# Tuning a minibinder against a DtxR family repressor

The target is a DtxR family iron (metal) dependent repressor from Eubacteriales: MDNNTITPSLENYLKTIYLLHKADSSVRLIDIAERMSVSKPSANRAVAELSEKGFVEHEKFGPIRLTDQGIATAQKLLAKFDTIKRFLMNVLKLSEALAVSEACVLEHTIQDVTLNQMAALI

The starting design is a 64-residue minibinder: SELEFKIEEAKRIVEVLKNIVQDLEDAEGEFEGDDGIEQRKKLRNKKKALIKAEKELEELLAQQ

Backbone model:
């Protein structure tokens, strides 16, 4: 398994860090913990693992920054979510609330072939 | 489409900022005096970022 494969939990952390950076240029560990509704030690462990895998850089007691790999991966994950959500809403005619709920689960497990077929039908 | 993707991303950024602003507003009364100065500055900065993000979303929606 290569260094670009991360768990669903870490995927959610990476997407959150990306969106926080887009919303504000300075992202600290406490910001992530608050947004994810987790303890600061739990957020720290997730950030450390993302750093080890090359998705973020974390200066001691300072801000967290995304690497180019982290940005590219977060963008792919968000595009995957959007494709699933649009398919569920526009093709299957599900409510937005249900489509969001289902897409949040499916985005972590869906295979590329399935996603590509979804995208083709939108 | 590329435009539809940009719109969805802009919506998510607005939502993140709205939640941060709401959390800061809910906590505002908990920090009075000197401690409240830093929290008001943070709130002001996040409100400015929210206005910018909402403007960007509005501009994208106008392209549809």
């Amino acid at each position: 398994m290569d260094n670009n494969t991360i768990t669903p939990s870490l995927e959610n952390y990476l997407k959150t860090i990306y969106l926080l950076h887009k919303a504000d240029s300075s992202v600290r560990l406490i910001d992530i913990a608050e947004r994810m509704s987790v303890s600061k030690p739990s957020a720290n462990r997730a950030v450390a693992e993302l750093s080890e895998k090359g998705f973020v850089e974390h200066e001691k007691f300072g801000p967290i920054r995304l690497t180019d790999q982290g940005i590219a991966t977060a963008q792919k994950l968000l595009a995957k979510f959007d494709t699933i959500k649009r398919f569920l809403m526009n093709v299957l005619k599900l409510s937005e609330a249900l489509a969001v709920s289902e897409a949040c689960v499916l985005e972590h497990t869906i295979q590329d072939v399935t996603l590509n077929q979804m995208a083709a039908l939108i | 489409s590329e435009l539809e993707f940009k719109i969805e991303e802009a919506k998510r950024i607005v939502e993140v900022l709205k939640n941060i602003v709401q959390d800061l507003e809910d906590a505002e009364g908990e920090f009075e005096g000197d401690d409240g100065i830093e929290q008001r500055k943070k709130l002001r900065n996040k409100k400015k970022a929210l206005i910018k993000a909402e403007k960007e979303l509005e501009e994208l929606l106008a392209q549809q």

The site is mostly helical and mixes nonpolar and charged side chains. Along the binder's first helix, Phe5 rests on target Ala79, Glu9 hydrogen-bonds to target Tyr18, and Arg12 lies across target Leu19, Leu78 and Phe81. Binder Ile13 meets target Lys22 and Ala23, and binder Leu17 also touches that alanine. Binder Glu4 pairs with target Arg86, while binder Glu8 sits beside target Asp82. From the second helix, binder Lys46 forms a salt bridge with Asp24 in a target loop.

Nothing here is measured: every structure and outcome is a computed prediction. Each candidate is made from, and compared with, the current lead, meaning the best design so far.

## 1. Position 5

True or false: mutating binder phenylalanine 5 to isoleucine is predicted to favor binding.

False; it is predicted to disfavor binding, so the starting design stays. Phe5 rests on target Ala79, whereas the Ile5 candidate cannot be placed reliably. A smaller, branched side chain may cover this surface less well than a flat ring.

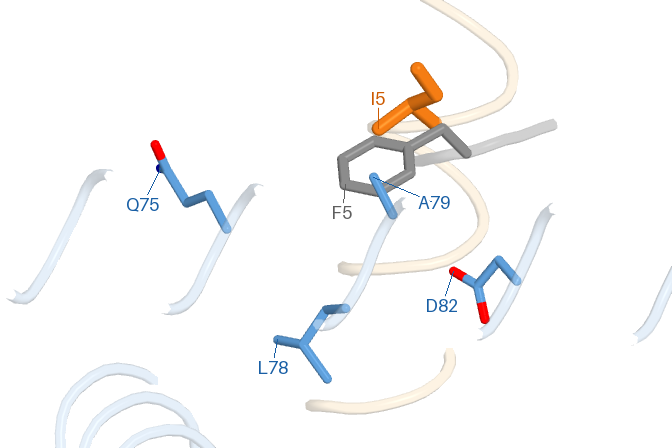
Phenylalanine 5 to isoleucine near target Gln75, Leu78 and Ala79, with the old side chain gray, the new one orange and target residues blue. Each close-up shows one of several predicted models, with close polar atoms joined by dashes; some don't hold up in repeat predictions, and the text doesn't count them.

## 2. Positions 5, 13 and 49

Is predicted binding worse with binder phenylalanine 5 to tyrosine, isoleucine 13 to tyrosine and alanine 49 to aspartate?

Yes, far worse. In the current lead, Phe5 touches target Ala79, Ile13 meets target Lys22 and Ala23, and Ala49 grazes target Ala23. The candidate has no dependable pose. Added bulk or an acid near target Asp24 could be responsible, but the three effects cannot be separated.

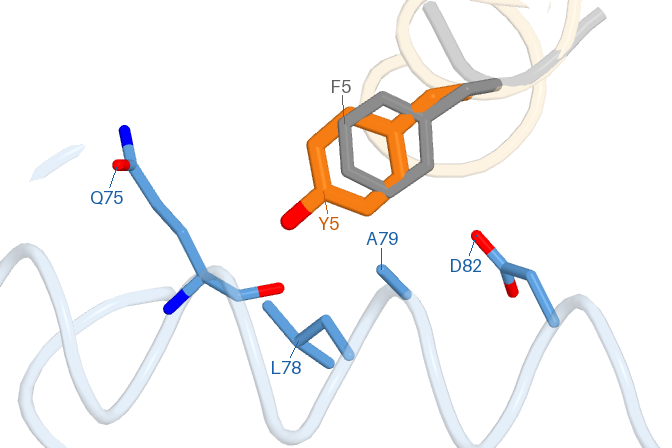
Phenylalanine 5 to tyrosine, laid onto the earlier pose, near target Gln75, Leu78 and Ala79.

## 3. Positions 8 and 13

Do binder glutamate 8 to methionine and isoleucine 13 to valine enhance predicted affinity?

Yes, greatly, and both are carried forward. Glu8 holds a negative charge beside target Asp82; neutral Met8 keeps that contact and also reaches target Leu78. Val13 retains the contacts with target Lys22 and Ala23. Elsewhere, binder Glu9 and Lys42 gain salt bridges with target Lys22 and Glu34, respectively, while binder Glu4 loses its bridge to target Arg86 and binder Arg12 leaves target Leu78. Trading repulsion for nonpolar packing is a plausible explanation, though neither mutation is tested alone.

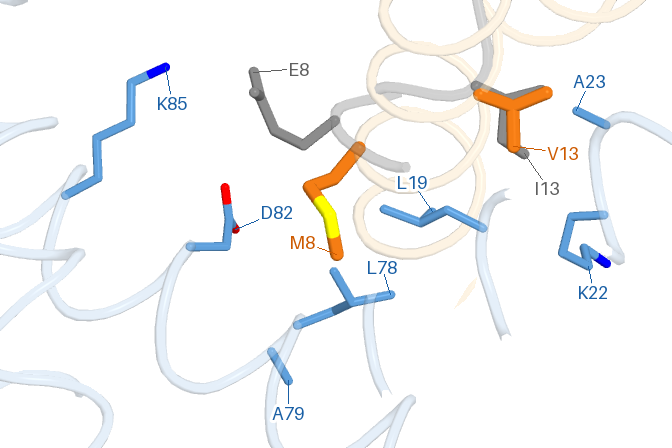
Isoleucine 13 to valine and glutamate 8 to methionine, with target Lys22, Ala23, Leu78 and Asp82.

## 4. Position 49

Is alanine 49 to leucine likely to make the binder stickier toward the target?

Yes, it is predicted to be stickier, and Leu49 joins the current lead. Alanine only brushes target Ala23, while leucine settles against target Asp24. The longer side chain probably fills space beside the loop.

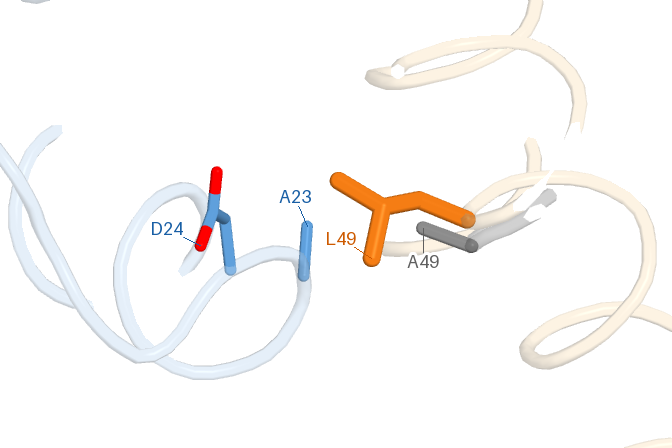
Alanine 49 to leucine beside target Ala23 and Asp24.

## 5. Positions 8, 12 and 49

What do you predict for target engagement after binder methionine 8 to threonine, arginine 12 to tyrosine and leucine 49 to lysine?

Engagement is predicted to weaken. Thr8 hydrogen-bonds to target Asp82 but lacks methionine's contact with target Leu78. Tyr12 keeps target Leu19 and adds Leu78 and Phe81, Lys49 still touches target Asp24, and binder Glu9 gains target Leu78. Losing methionine's packing may outweigh these additions, but no single mutation can be blamed.

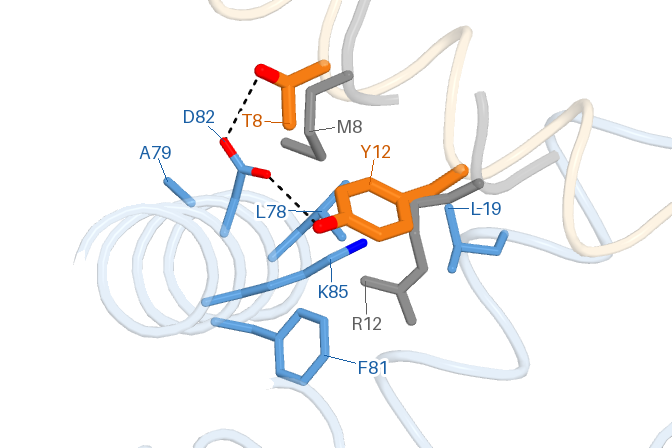
Arginine 12 to tyrosine and methionine 8 to threonine, with target Leu19, Leu78, Phe81 and Asp82.

## 6. Position 8

What is binder methionine 8 to lysine likely to do to binding?

It is predicted to diminish it sharply. Lys8 forms a salt bridge with target Asp82, but gives up target Leu78 and brings positive charge near target Arg86. Binder Phe5 also loses target Ala79. The new ion pair apparently cannot repay the repulsion and lost packing.

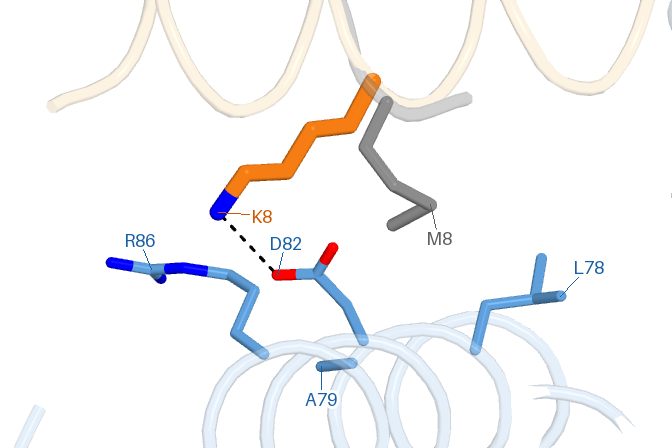
Methionine 8 to lysine among target Leu78, Ala79, Asp82 and Arg86.

## 7. Position 56

True or false: binder glutamate 56 to histidine is expected to favor binding.

False; predicted binding is about the same, and the current lead keeps Glu56. Neither side chain makes a lasting target contact from this spot on the second helix, which probably explains the indifference.

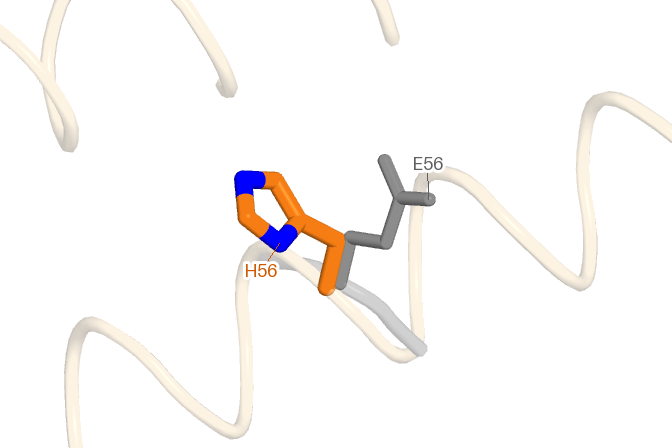
Glutamate 56 to histidine, with no target residue close enough to draw.

## 8. Positions 12 and 42

Is the candidate with binder arginine 12 to histidine and lysine 42 to arginine predicted to bind worse than the current lead?

Yes, much worse. His12 avoids arginine's like-charge encounter with target Lys15, keeps target Leu19 and adds target Leu78 and Phe81. Arg42 preserves the salt bridge to target Glu34, and both it and binder Lys46 gain one to target Asp31. These favorable-looking contacts do not explain the decline.

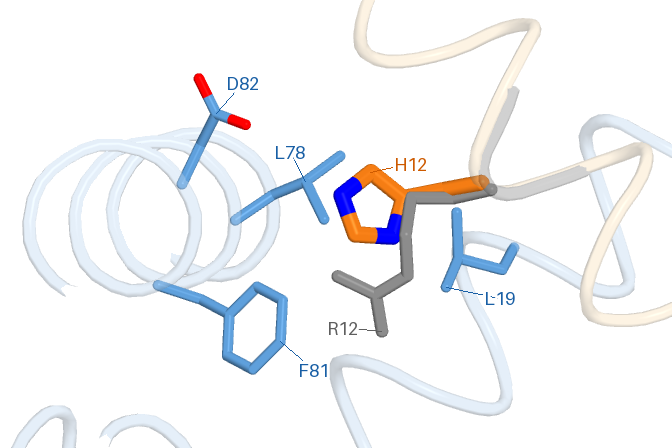
Arginine 12 to histidine near target Leu19, Leu78 and Phe81.

## 9. Position 8

Does binder methionine 8 to arginine enhance computed affinity?

No, computed affinity falls steeply. Like lysine, Arg8 pairs with target Asp82, sits near positive target Arg86 and loses target Leu78. Binder Arg12 picks up target Leu78 and a salt bridge to target Asp82 without rescuing the candidate. Together, the two single mutations suggest that position 8 prefers a nonpolar chain to a positive charge.

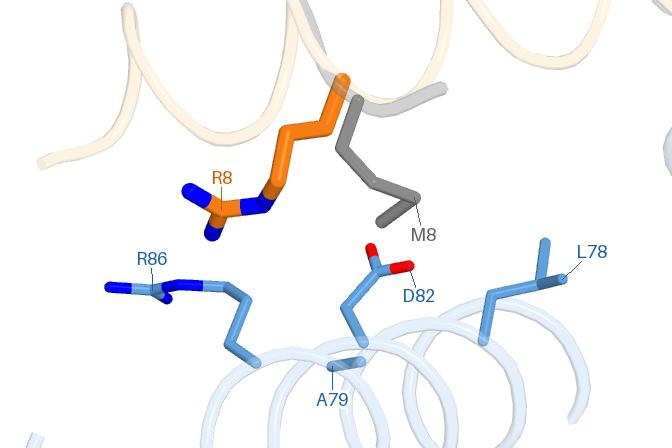
Methionine 8 to arginine among target Leu78, Ala79, Asp82 and Arg86.

## 10. Positions 12 and 42

Are arginine 12 to leucine and lysine 42 to arginine likely to make the binder stickier?

No, it is predicted to be less sticky. Leu12 stays on target Leu19 and removes the charge near target Lys15. Arg42 bridges to target Asp31 as well as Glu34, but approaches positive target Arg28. Binder Phe5 and Val16 gain target Leu78 and Arg35, respectively. The new repulsion may contribute, though either mutation could be costly.

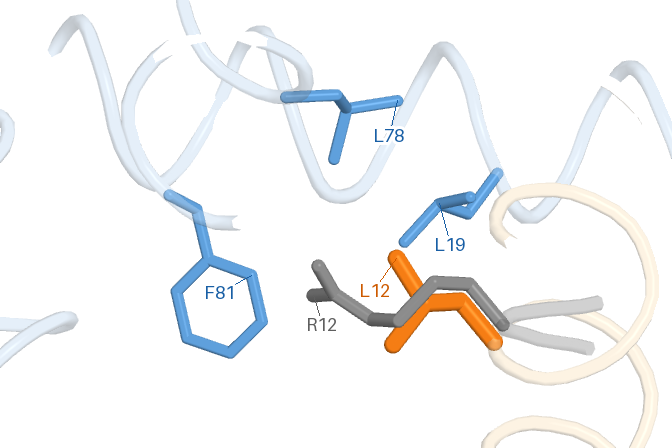
Arginine 12 to leucine near target Leu19, Leu78 and Phe81.

## 11. Positions 5, 8 and 19

How should target engagement respond to binder phenylalanine 5 to methionine, methionine 8 to glutamate and asparagine 19 to serine?

Weaker engagement is predicted. Phe5 lies against target Gln75 and Ala79, whereas Met5 only skims the alanine. Glu8 loses target Leu78 and restores the like charge beside target Asp82. These changes seem to outweigh the gains: Ser19 hydrogen-bonds to target Arg35, which asparagine hardly reaches, and binder Arg12 adds target Leu78 and a salt bridge to target Asp82.

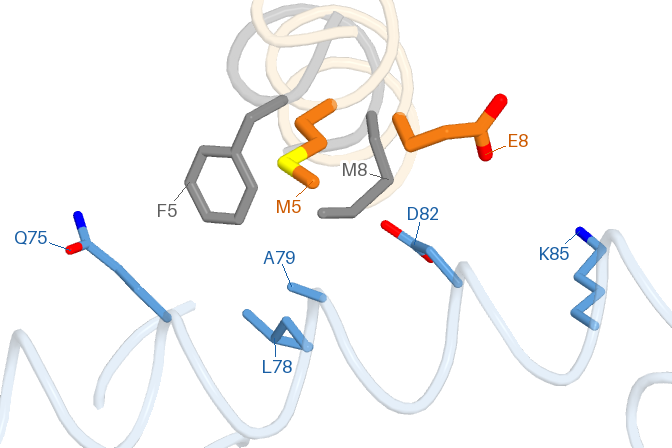
Methionine 8 to glutamate and phenylalanine 5 to methionine, with target Gln75, Leu78, Ala79 and Asp82.

## 12. Position 9

What is binder glutamate 9 to methionine likely to do to binding?

A large loss is predicted. Glu9 lies against target Tyr18 and Lys22, hydrogen-bonding to the first and forming a salt bridge with the second. Methionine cannot replace those polar bonds, and the binder adopts a different pose, with Met9 on target Phe87 and Met118. This suggests that glutamate helps hold the helix in place.

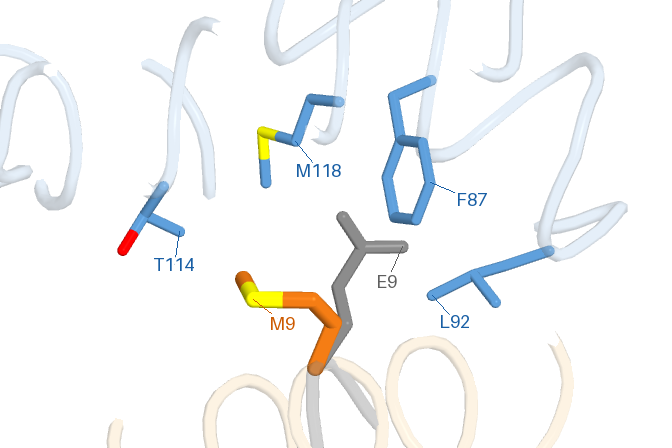
Glutamate 9 to methionine, with the old binder laid onto the new pose, near target Phe87, Leu92, Thr114 and Met118.

## 13. Positions 9 and 49

True or false: binder glutamate 9 to glycine with leucine 49 to methionine is predicted to favor binding.

False; the pair strongly disfavors predicted binding. In the current lead, Glu9 holds target Tyr18 and Lys22 and Leu49 touches target Asp24, but this candidate has no trustworthy placement. Glycine removes the carboxylate and tends to destabilize helices, making it the likelier cause, although Met49 may contribute.

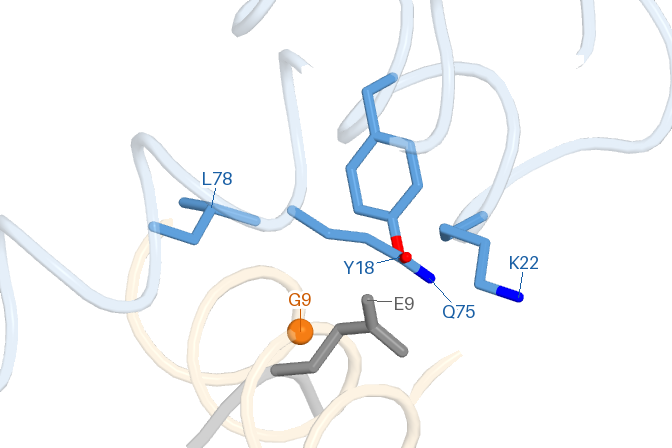
Glutamate 9 to glycine near target Tyr18, Lys22, Gln75 and Leu78.

## 14. Position 16

Is modelled binding worse after binder valine 16 to tyrosine?

Yes, by a wide margin. Val16 touches target Leu19; Tyr16 keeps that contact and adds target Arg35. The contacts alone do not account for the loss, though the large ring may fit poorly where compact valine sits.

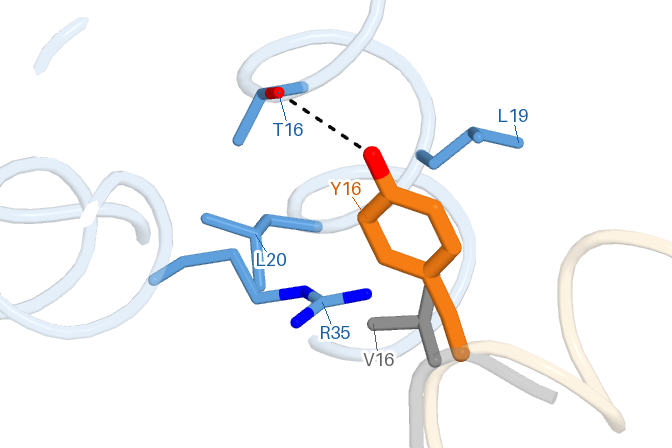
Valine 16 to tyrosine among target Thr16, Leu19, Leu20 and Arg35.

## 15. Positions 8, 9 and 12

Do binder methionine 8 to alanine, glutamate 9 to phenylalanine and arginine 12 to methionine enhance predicted affinity?

No, they greatly diminish it. The candidate replaces the side chains facing target Leu78 and Asp82, Tyr18 and Lys22, and Leu19, and no reliable pose emerges. That agrees with earlier losses at these positions without showing which matters most.

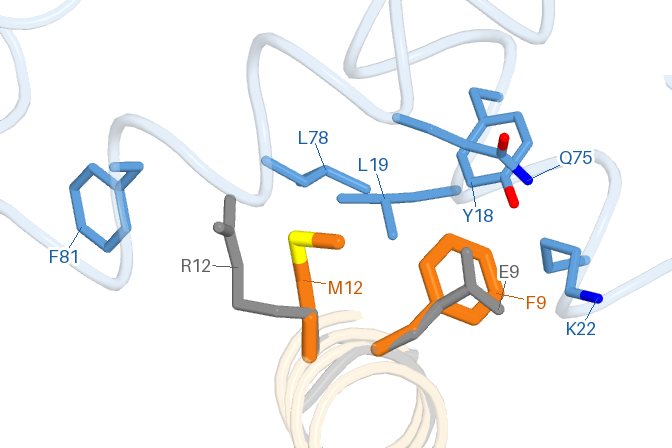
Glutamate 9 to phenylalanine and arginine 12 to methionine, laid onto the earlier pose, near target Tyr18, Leu19, Lys22 and Phe81.

## 16. Positions 9 and 49

Are glutamate 9 to valine and leucine 49 to tyrosine likely to make the binder stickier?

No, it is expected to be far less sticky. Val9 still touches target Lys22 but loses the salt bridge and its hold on target Tyr18. Tyr49 rests on target Asp24 as leucine does. The missing carboxylate is again the likelier cause.

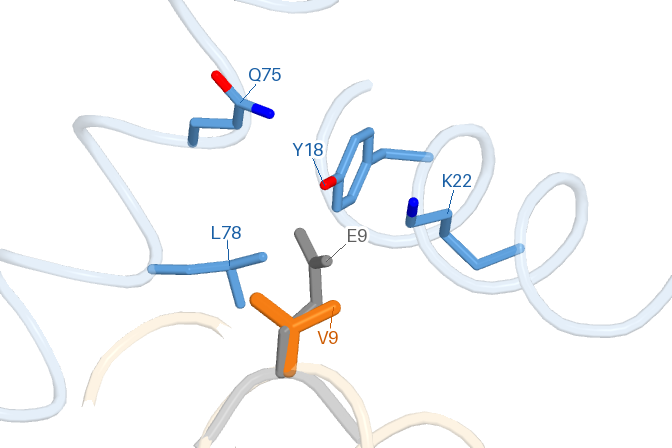
Glutamate 9 to valine near target Tyr18, Lys22, Gln75 and Leu78.

## 17. Positions 19, 34 and 45

What do you predict for target engagement after binder asparagine 19 to aspartate, aspartate 34 to glutamate and asparagine 45 to arginine?

Engagement is predicted to strengthen, and all three mutations are kept. Where Asn19 scarcely meets target Arg35, Asp19 lies against it and forms a salt bridge, and binder Val16 now touches it too. Asn45 has no regular partner, but Arg45 pairs with target Asp24. Binder position 34 makes no steady contact before or after. The new charge pairs plausibly explain the gain, though their shares are unknown.

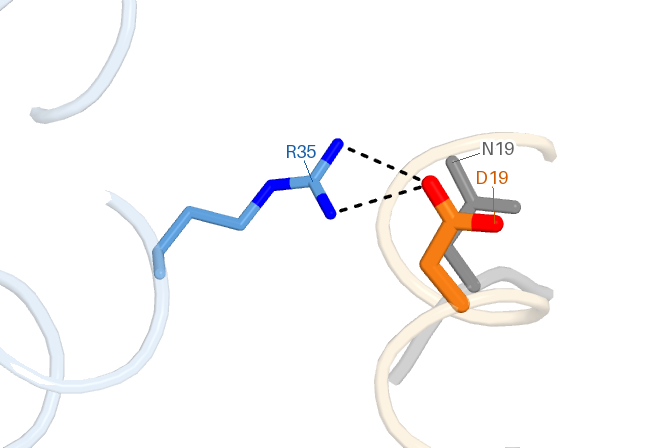
Asparagine 19 to aspartate beside target Arg35.

## The final design

The best design overall is candidate 17: SELEFKIMEAKRVVEVLKDIVQDLEDAEGEFEGEDGIEQRKKLRRKKKLLIKAEKELEELLAQQ

It carries Met8, Val13, Asp19, Glu34, Arg45 and Leu49 as changes from the start. It is predicted to bind far better than the starting design, and its interface is modelled with confidence.

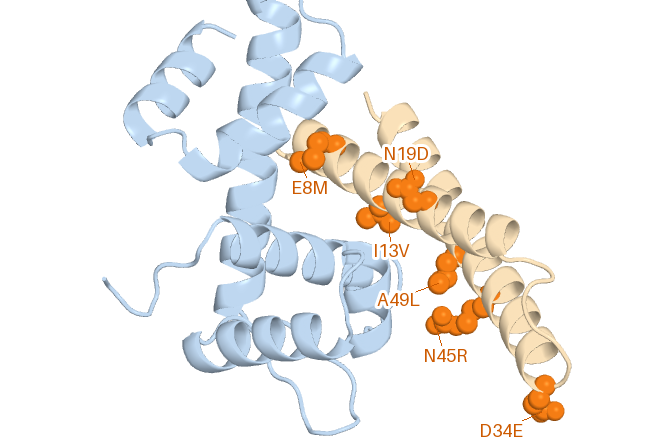
The whole final complex, with the target pale blue, the binder pale orange and side chains that differ from the start as orange spheres.

## What this target wants from a binder

On the binder's first helix, the predictions favor nonpolar packing around a polar anchor. Phe5 covers target Gln75, Leu78 and Ala79, and long, neutral Met8 spans target Leu78 and Asp82. The anchor is Glu9, bonded to target Tyr18 and Lys22; every candidate lacking it fares far worse. Aliphatic Val13, Val16 and Leu17 cover the surface around target Leu19, Lys22 and Ala23. Arg12, on target Leu19, seems worth keeping despite nearby target Lys15, although it is only ever replaced alongside other mutations.

Around this core, the predictions favor complementary charges: binder Asp19 with target Arg35, binder Lys42 with target Glu34, and binder Arg45 and Lys46 with target Asp24. Leucine at binder position 49 adds packing on that same loop residue.

In the binder, the predictions argue against isoleucine at 5, charge at 8 (most clearly positive charge), loss of the carboxylate at 9 and tyrosine at 16. They also caution against adding a salt bridge at the price of lost packing and a like-charged neighbor.